# Mutating a minibinder against the acetylase RimI

The target was ribosomal protein S18 acetylase RimI from Paraburkholderia: MNDESVVVIVRREDPCTLDGRMLVDEAAACAALYAEDGGQARFCVDDVRSSRSAFVIARAVDGHAIGCGALRRLSFEVAELKRIYRRPEWRGVGALILTFLETAAHDLGYRRVVLQTREANRRAIAFYQRHGYTTTEPFGDYAGVGDARCFMKALPPPREM

The starting design was a 63-residue minibinder: MRLSEVEQMVFMLDPRGRWVDVFVRFRDGRRALERILDPDLVRRLLAASPPDFLRVFLEHERR

Folding the sequences together gives this model.
């Protein structure tokens, strides 16, 4: 009884649902704890409603949401990951979301994935380093944000036709 | 596959609806990955709510 199987379902979902909004707000609150400027002002849902984007929710088998993540187009070859988040009692879900988003980015033709966290968020930094991310120059709006730590990971070449 | 042998099961649903990936970690440390391509099963899994998802998968596996 105490060793029940853990079943997780990861899929693209609408960020505007109740669960999507709650997870995005929770992710923003967590990020704000580490940001000298109080974090990003908002998550733009339009960035994840295009054909080259995704918003994903991880759910337990009983249907409750346990984590989320977003993928948006930064440029033709570069995708940005945002709002990667898990509820605290669900260890390992961040890695599942990261795997899903990297696979989605590859399937959408991107060659690189970038993301940002803050220098104070040592756990996130270690997490991304363990998953093959390396420090890169600030991108997008993070130029001039002194406590931002930007990461990149190269994706495999696109599949041949 | 018996659920009692499974420590973790993760379903990753293709955003374009072409497949479902199933990752299994067994309690004895074995790992398995299967990509489901059967169009009827994929359609049923994609349409299922989370409480029904595992049931649909397991019923198909027994056929």
């Amino acid at each position: 009884m105490n060793d029940e199987s853990v079943v997780v379902i990861v899929r693209r979902e609408d960020p505007c649902t109740l669960d999507g909004r709650m997870l995005v707000d929770e992710a923003a609150a967590c990020a704000a704890l580490y940001a000298e400027d109080g974090g990003q002002a908002r998550f733009c849902v339009d960035d994840v409603r295009s054909s080259r984007s995704a918003f994903v929710i991880a759910r337990a088998v009983d249907g409750h949401a346990i984590g989320c993540g977003a993928l948006r187009r930064l440029s033709f070859e570069v995708a940005e990951l945002k709002r990667i988040y898990r509820r605290p009692e669900w260890r390992g879900v961040g890695a599942l979301i990261l795997t899903f988003l990297e696979t989605a980015a590859h399937d959408l033709g991107y060659r690189r994935v970038v993301l940002q966290t803050r220098e104070a968020n040592r756990r996130a930094i270690a997490f991304y380093q363990r998953h093959g991310y390396t420090t890169t120059e600030p991108f997008g709006d993070y130029a001039g944000v002194g406590d931002a730590r930007c990461f990149m990971k190269a994706l495999p070449p696109p599949r041949e036709m | 596959m018996r659920l009692s042998e499974v420590e973790q099961m993760v379903f990753m649903l293709d955003p374009r609806g072409r497949w479902v990936d199933v990752f299994v970690r067994f309690r004895d440390g074995r790992r398995a990955l299967e990509r489901i391509l059967d169009p009827d099963l994929v359609r049923r899994l994609l349409a299922a709510s989370p409480p029904d998802f595992l049931r649909v998968f397991l019923e198909h596996e027994r056929r």

The binder's first strand paired with target V6, V8 and V10 through backbone hydrogen bonds. Binder M12 and the following loop faced the target helix carrying L96, T99, F100 and D107, while the binder's helices met target I9, R11 and G63. All structures and binding outcomes here were computed, not measured.

Each mutant was made from the working design, the best sequence up to that point.

## E7R+L46H

Binder E7, in the first strand, paired with target V6, and L46, in the first helix, made a backbone hydrogen bond to target R11. The predicted effect of E7R+L46H was to strengthen binding, and both mutations were carried forward. The new residues kept the same backbone bonds, so the contacts did not explain the gain.

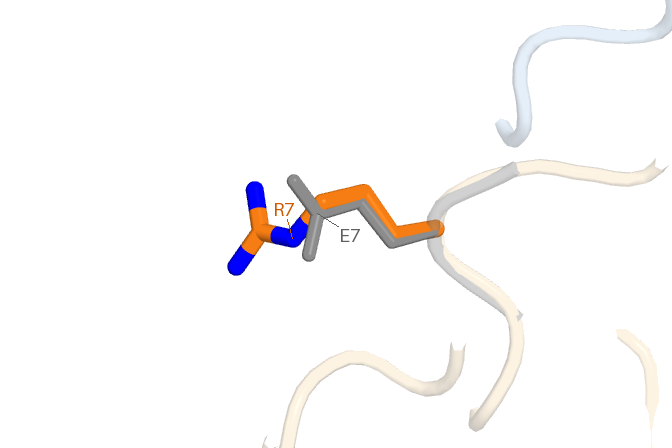
Binder E7R, with the old side chain gray and the new one orange; target residues, blue in other close-ups, are too distant to appear. In every panel, a dashed line is a polar contact in that particular model; the text counts only contacts that most of the models share.

## M9R+R16K+R35P+F53L

Binder M9 paired with target V6 and V8, loop residue R16 bonded to the backbone of target D107, and F53 rested on target I9. Binder R35, in the third strand, had no lasting contact. Predicted binding deteriorated sharply. The mutant could not be placed reliably on the target. Proline may have disrupted its strand, but no mutation was tested alone.

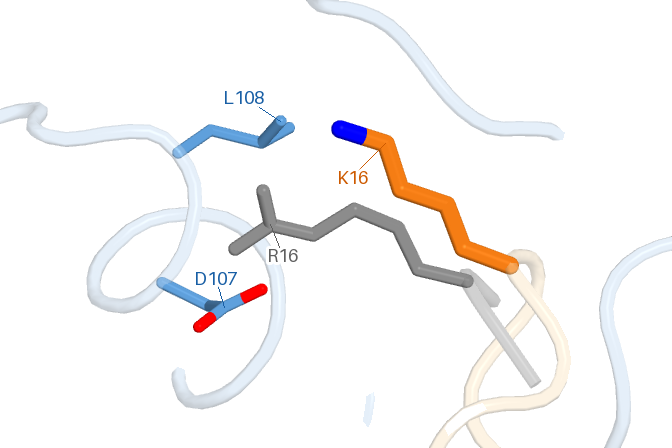
Binder R16K, laid onto the earlier design's pose, beside target D107 and L108.

## Q8K+M12F

In the binder's first strand, Q8 touched target V6, and M12 lay against target V10, L96, T99 and F100. Were the binder to take on Q8K+M12F, the expected result would be a loss of binding strength. Binder K8 only grazed target V6 and R91, and F12 reached just target V10 and L96. Reduced packing at either position may have been responsible.

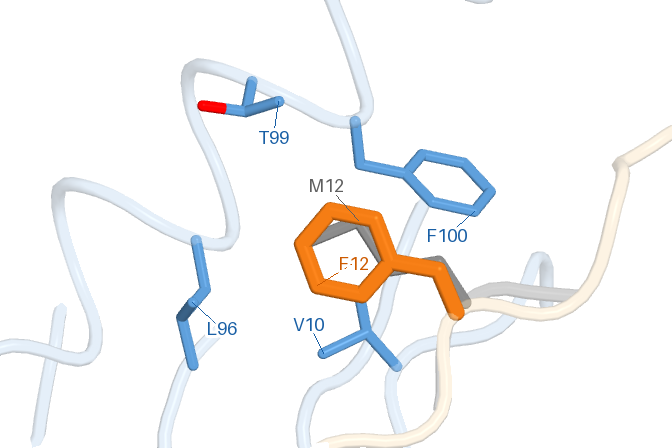
Binder M12F among target V10, L96, T99 and F100.

## Q8K+G17R

Binder Q8 lay against target V6, while loop residue G17 had no regular partner. This mutant was predicted to associate far less readily than the working design. Binder K8 kept its contact and R17 formed a salt bridge with target D107, but binder F11, P15 and H46 lost contacts with target I9, F100 and R11, respectively. Those losses apparently outweighed the new bridge.

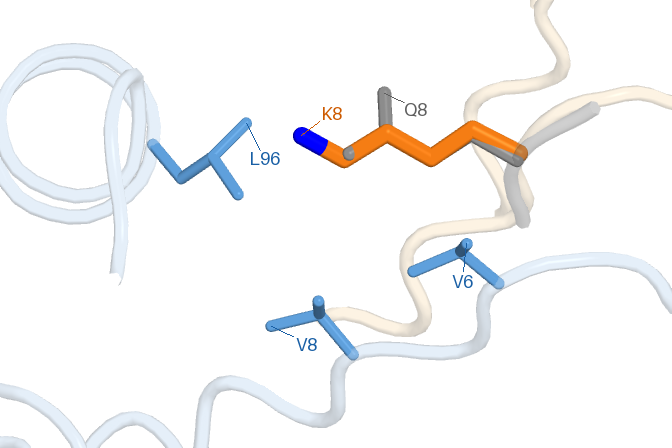
Binder Q8K near target V6, V8 and L96.

## V6T+M12F+L13V+G17R

Binder V6 made a backbone bond to target S5, and M12 covered target V10, L96, T99 and F100. Binder L13 paired with target V10 and touched target R11, while G17 had no partner. The computed effect of these mutations was stronger binding, and all four entered the working design.

Binder T6 added a hydrogen bond to target S5, F12 covered the whole patch, and R17 bridged to target D107. Binder V13 extended the strand pairing to target R12, which also gained a salt bridge from binder D14 as P15 lost its packing. Valine's preference for strands may have helped this rearrangement. M12F and G17R had each fared badly beside Q8K, so their value probably depended on the accompanying mutations.

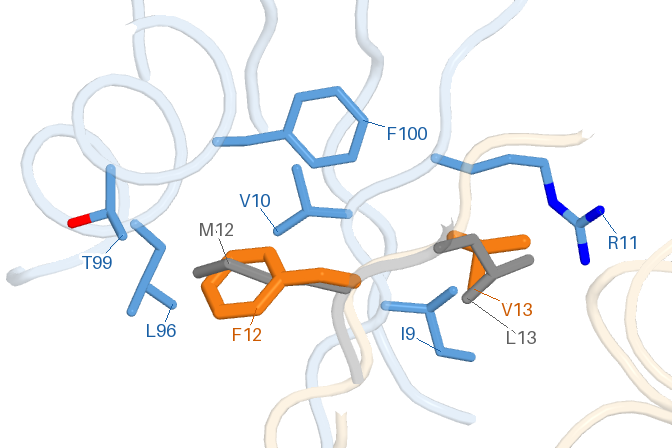
Binder M12F+L13V with target I9, V10, R11, L96, T99 and F100.

## F11Y+A48E+P50S+L54Q

Binder F11 lay on target V7 and I9, and A48 brushed target R11. In the binder's second helix, P50 met target R59 and G63, and L54 met target V61. Modelled binding deteriorated after these mutations. Binder Y11 kept its contacts and E48 made a backbone bond to target R11, but S50 shifted to target V61 and D62, and Q54 to target V7. Polar side chains may have suited this valine-rich surface poorly.

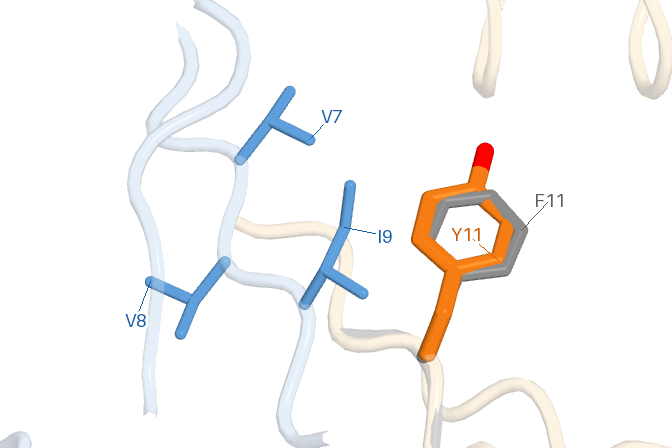
Binder F11Y beside target V7, V8 and I9.

## R16Q+L45W

Binder R16 lay against target R12, despite their like charges, and bonded to the backbone of target S50 and S51. Binder L45 made a backbone bond to target R11. Adopting R16Q+L45W was predicted to bring a large loss of binding. Binder W45 kept its bond, but Q16 merely skimmed target L108, and two backbone bonds to target S5 disappeared. Glutamine plausibly lacked the reach to replace arginine.

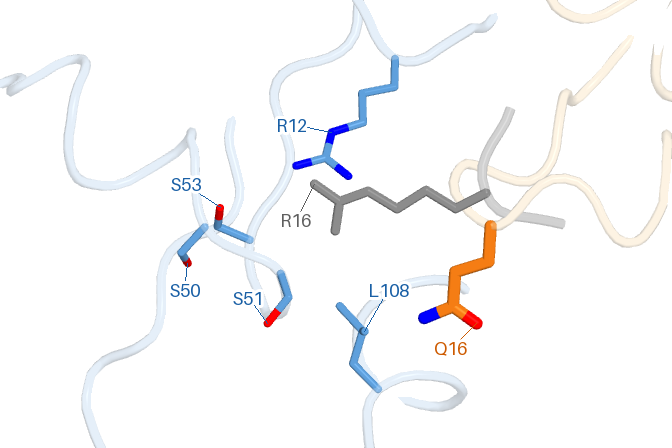
Binder R16Q with target R12, S50, S51, S53 and L108.

## R7E+R17G

These mutations restored two starting residues. Binder R7 had paired with target V6, and R17 had bridged to target D107. The mutant was computed to associate much less readily than the working design. Binder E7 kept the pairing, but G17 had no partner, and V13 and D14 lost their bonds to target R12. Binder R18 took over the bridge to target D107, which suggested that the loop's arrangement mattered beyond supplying a charge.

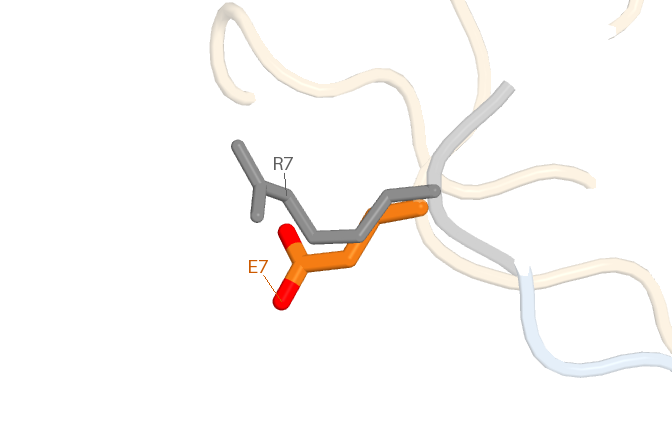
Binder R7E, with no target residue near enough to draw.

## L3M+R17H+R27N+P51W

Binder L3 contacted target S5, R17 and R27 bridged to target D107 and D3, respectively, and P51 grazed target V61 to G63. The predicted effect was to weaken binding greatly. Binder H17 and N27 held no contacts, M3 only brushed target V7, and W51 gained nothing from its bulk. Losing both salt bridges, along with the pairing to target R12, was a likely cause.

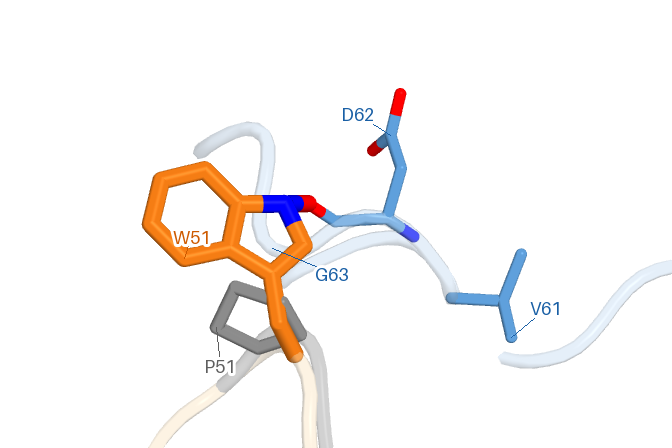
Binder P51W beside target V61, D62 and G63.

## M9I+L45I+F53I+R63Q

Binder M9 paired with target V6 and V8, L45 bonded to target R11, and F53 rested on target I9. The binder's terminal R63 had no stable contact. Predicted binding improved, and all four mutations were kept.

Binder I9 and I53 preserved the old contacts, I45 only grazed target R11, and Q63 stayed free. Binder P50 and P51 gained packing against target I9 and V61, respectively, and R7 replaced L3 and T6 in backbone bonding to target S5. Isoleucine may have steadied the strand or let the second helix settle closer, though neither effect was isolated.

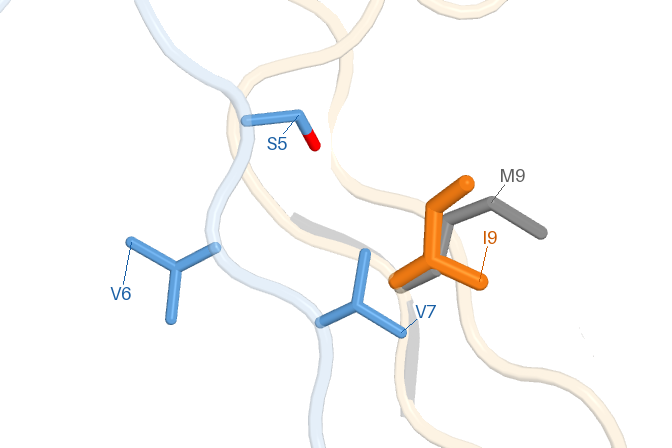
Binder M9I beside target S5, V6 and V7.

## R7W+P50L

Binder R7 made backbone bonds to target S5 and V6, and P50 sat against target I9, R59, V61 and G63. Were the binder to adopt R7W+P50L, weaker binding would be expected. Binder W7 lost the bond to target S5, and L50 reached target R11, but both L50 and P51 came away from target V61. The larger leucine may have unseated the second helix.

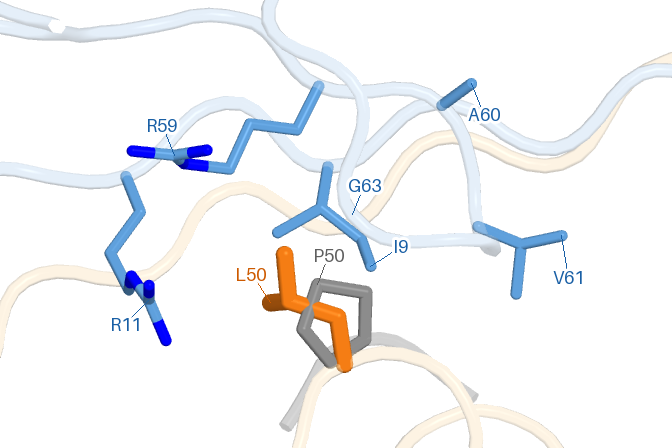
Binder P50L among target I9, R11, R59, A60, V61 and G63.

## Q8Y+V13A+R17L+A48L

Binder Q8 skimmed target S5 and V6, V13 paired with target V10 and R12, R17 bridged to target D107, and A48 bonded to target R11. The mutant was predicted to associate less readily than the working design. Binder Y8 packed against target V6, and A13 and L48 kept their backbone bonds. Uncharged L17 lost the salt bridge, the likeliest cost.

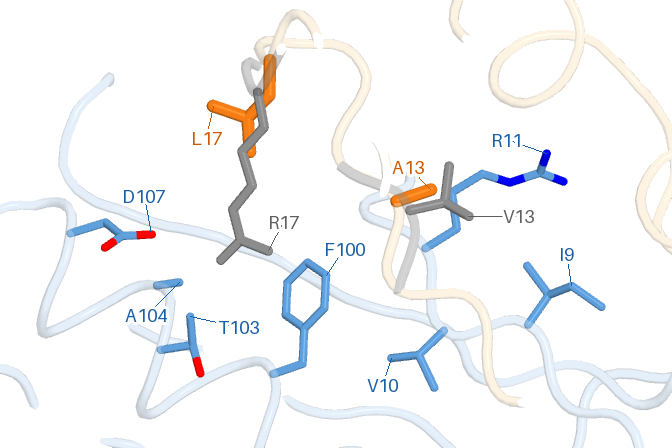
Binder V13A+R17L with target I9, V10, R11, F100, T103, A104 and D107.

## D14E+R17K+I45M+L54M

Binder D14 and R17 bridged to target R12 and D107, respectively. Binder I45 brushed target R11, and L54 lay on target V7 and V61. The modelled effect was to weaken binding severely. Both methionines kept the earlier contacts and K17 kept its bridge. Binder E14 still touched target R12 and F100 but no longer formed a bridge, and R16 traded target S50 for S53. With the charges unchanged, side-chain geometry probably mattered.

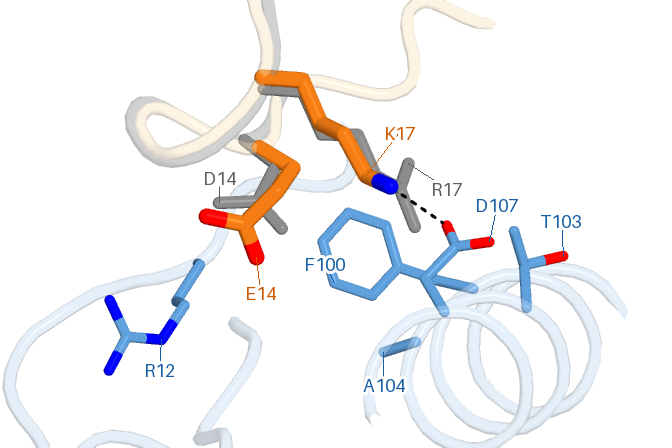
Binder D14E+R17K with target R12, F100, T103, A104 and D107.

## F12L+R16L+R17E+R27M

Binder F12 covered target V10, T99 and F100, and R16 engaged target R12, S50 and S51. Binder R17 and R27 held target D107 and D3, respectively. Computed binding deteriorated steeply. Binder L12 lost target T99, and none of the arginine replacements kept a contact. Target D107 probably repelled binder E17, while leucine and methionine could not donate side-chain hydrogen bonds.

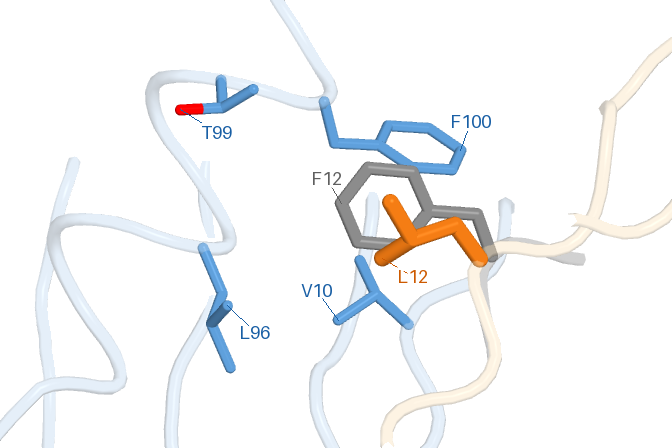
Binder F12L among target V10, L96, T99 and F100.

## R7Y+V13A+R16Y+A48K

Binder R7 bonded to target S5 and V6, V13 to target V10 and R12, R16 to target S50 and S51, and A48 to target R11. Taking on these mutations was predicted to cause a large loss of binding. Binder Y7 and K48 kept their bonds, but A13 no longer paired with target R12, and Y16 touched that residue without bonding to either serine. Since V13A had preserved the pairing earlier, R16Y seemed the stronger suspect.

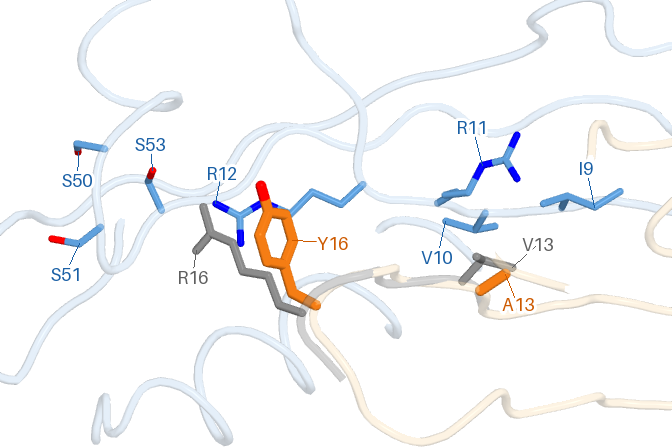
Binder V13A+R16Y with target I9 to R12, S50, S51 and S53.

## L3Y+Q8K+L41V+P51A

Binder L3 touched target S5, Q8 grazed target S5 and V6, and P51 touched target V61. Binder L41, in the first helix, had no partner. The mutant was predicted to associate about as readily as the working design and was not kept. Binder Y3 and K8 added hydrogen bonds to target S5, and A51 added one to target V61, without evident benefit. Q8K thus appeared tolerable in this setting.

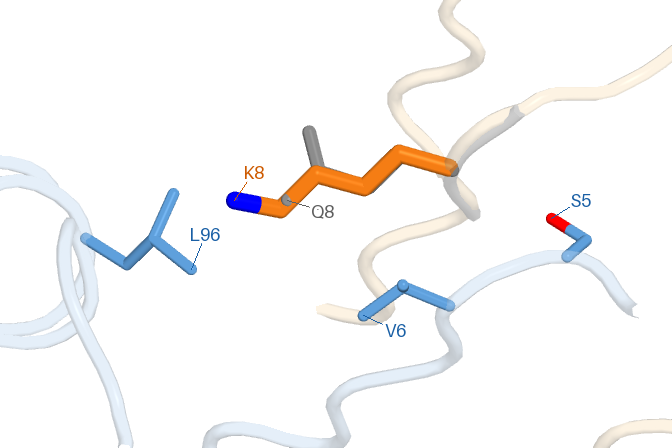
Binder Q8K near target S5, V6 and L96.

## F12G+V13A+P15L+R17S

Binder F12 covered target V10, T99 and F100, V13 paired with target V10 and R12, P15 brushed target R12, and R17 bridged to target D107. The predicted effect was much weaker binding. Binder L15 found target A54, F100 and A104, but G12 made only glancing contact, A13 lost its bond to target R12, and S17 had no partner. The new packing evidently could not offset these losses.

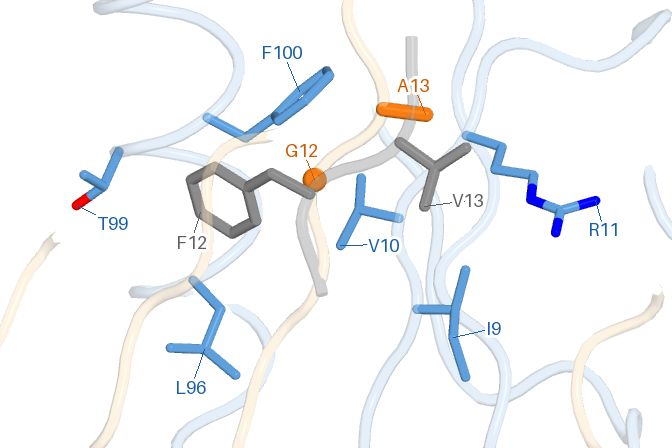
Binder F12G+V13A with target I9, V10, R11, L96, T99 and F100.

## V6T+E7R+M9I+M12F+L13V+G17R+L45I+L46H+F53I+R63Q

The best design carried these ten mutations, had a confidently modelled interface, and was predicted to bind far better than the start.

Its sequence was: MRLSETRQIVFFVDPRRRWVDVFVRFRDGRRALERILDPDLVRRIHAASPPDILRVFLEHERQ

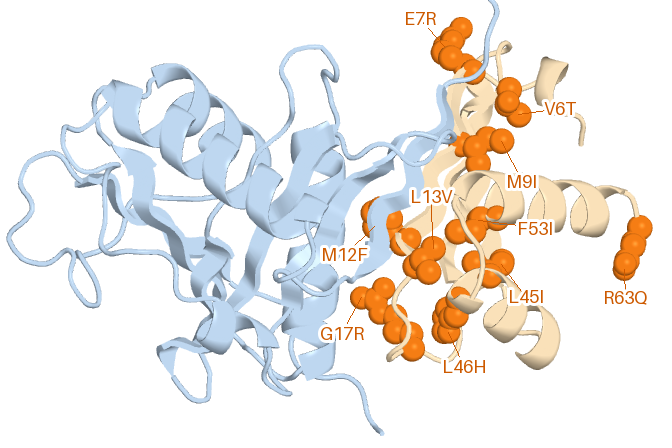
The final complex, with the target pale blue, the binder pale orange and side chains that differ from the start as orange spheres.

## What this target wants from a binder

The predictions favored a binder strand, positions 7 to 13, paired with target V6 through R12. It carried hydrophobic side chains on both faces: F11 against target V7 and I9, and F12 against target V10, T99 and F100. On the binder's second helix, compact P50 and nonpolar I53 and L54 suited the surface around target V7, I9 and V61.

In the binder's loop, the predictions favored aspartate at 14 for target R12, arginine at 16 for the backbone of target S50 and S51, and arginine at 17 for target D107. Every mutant that replaced one of these fared worse, even when the charge was conserved. The predictions also argued against shrinking binder position 12, enlarging position 50 or making the second helix's contact face polar. Because mutations always came in groups, each of these preferences remained an inference.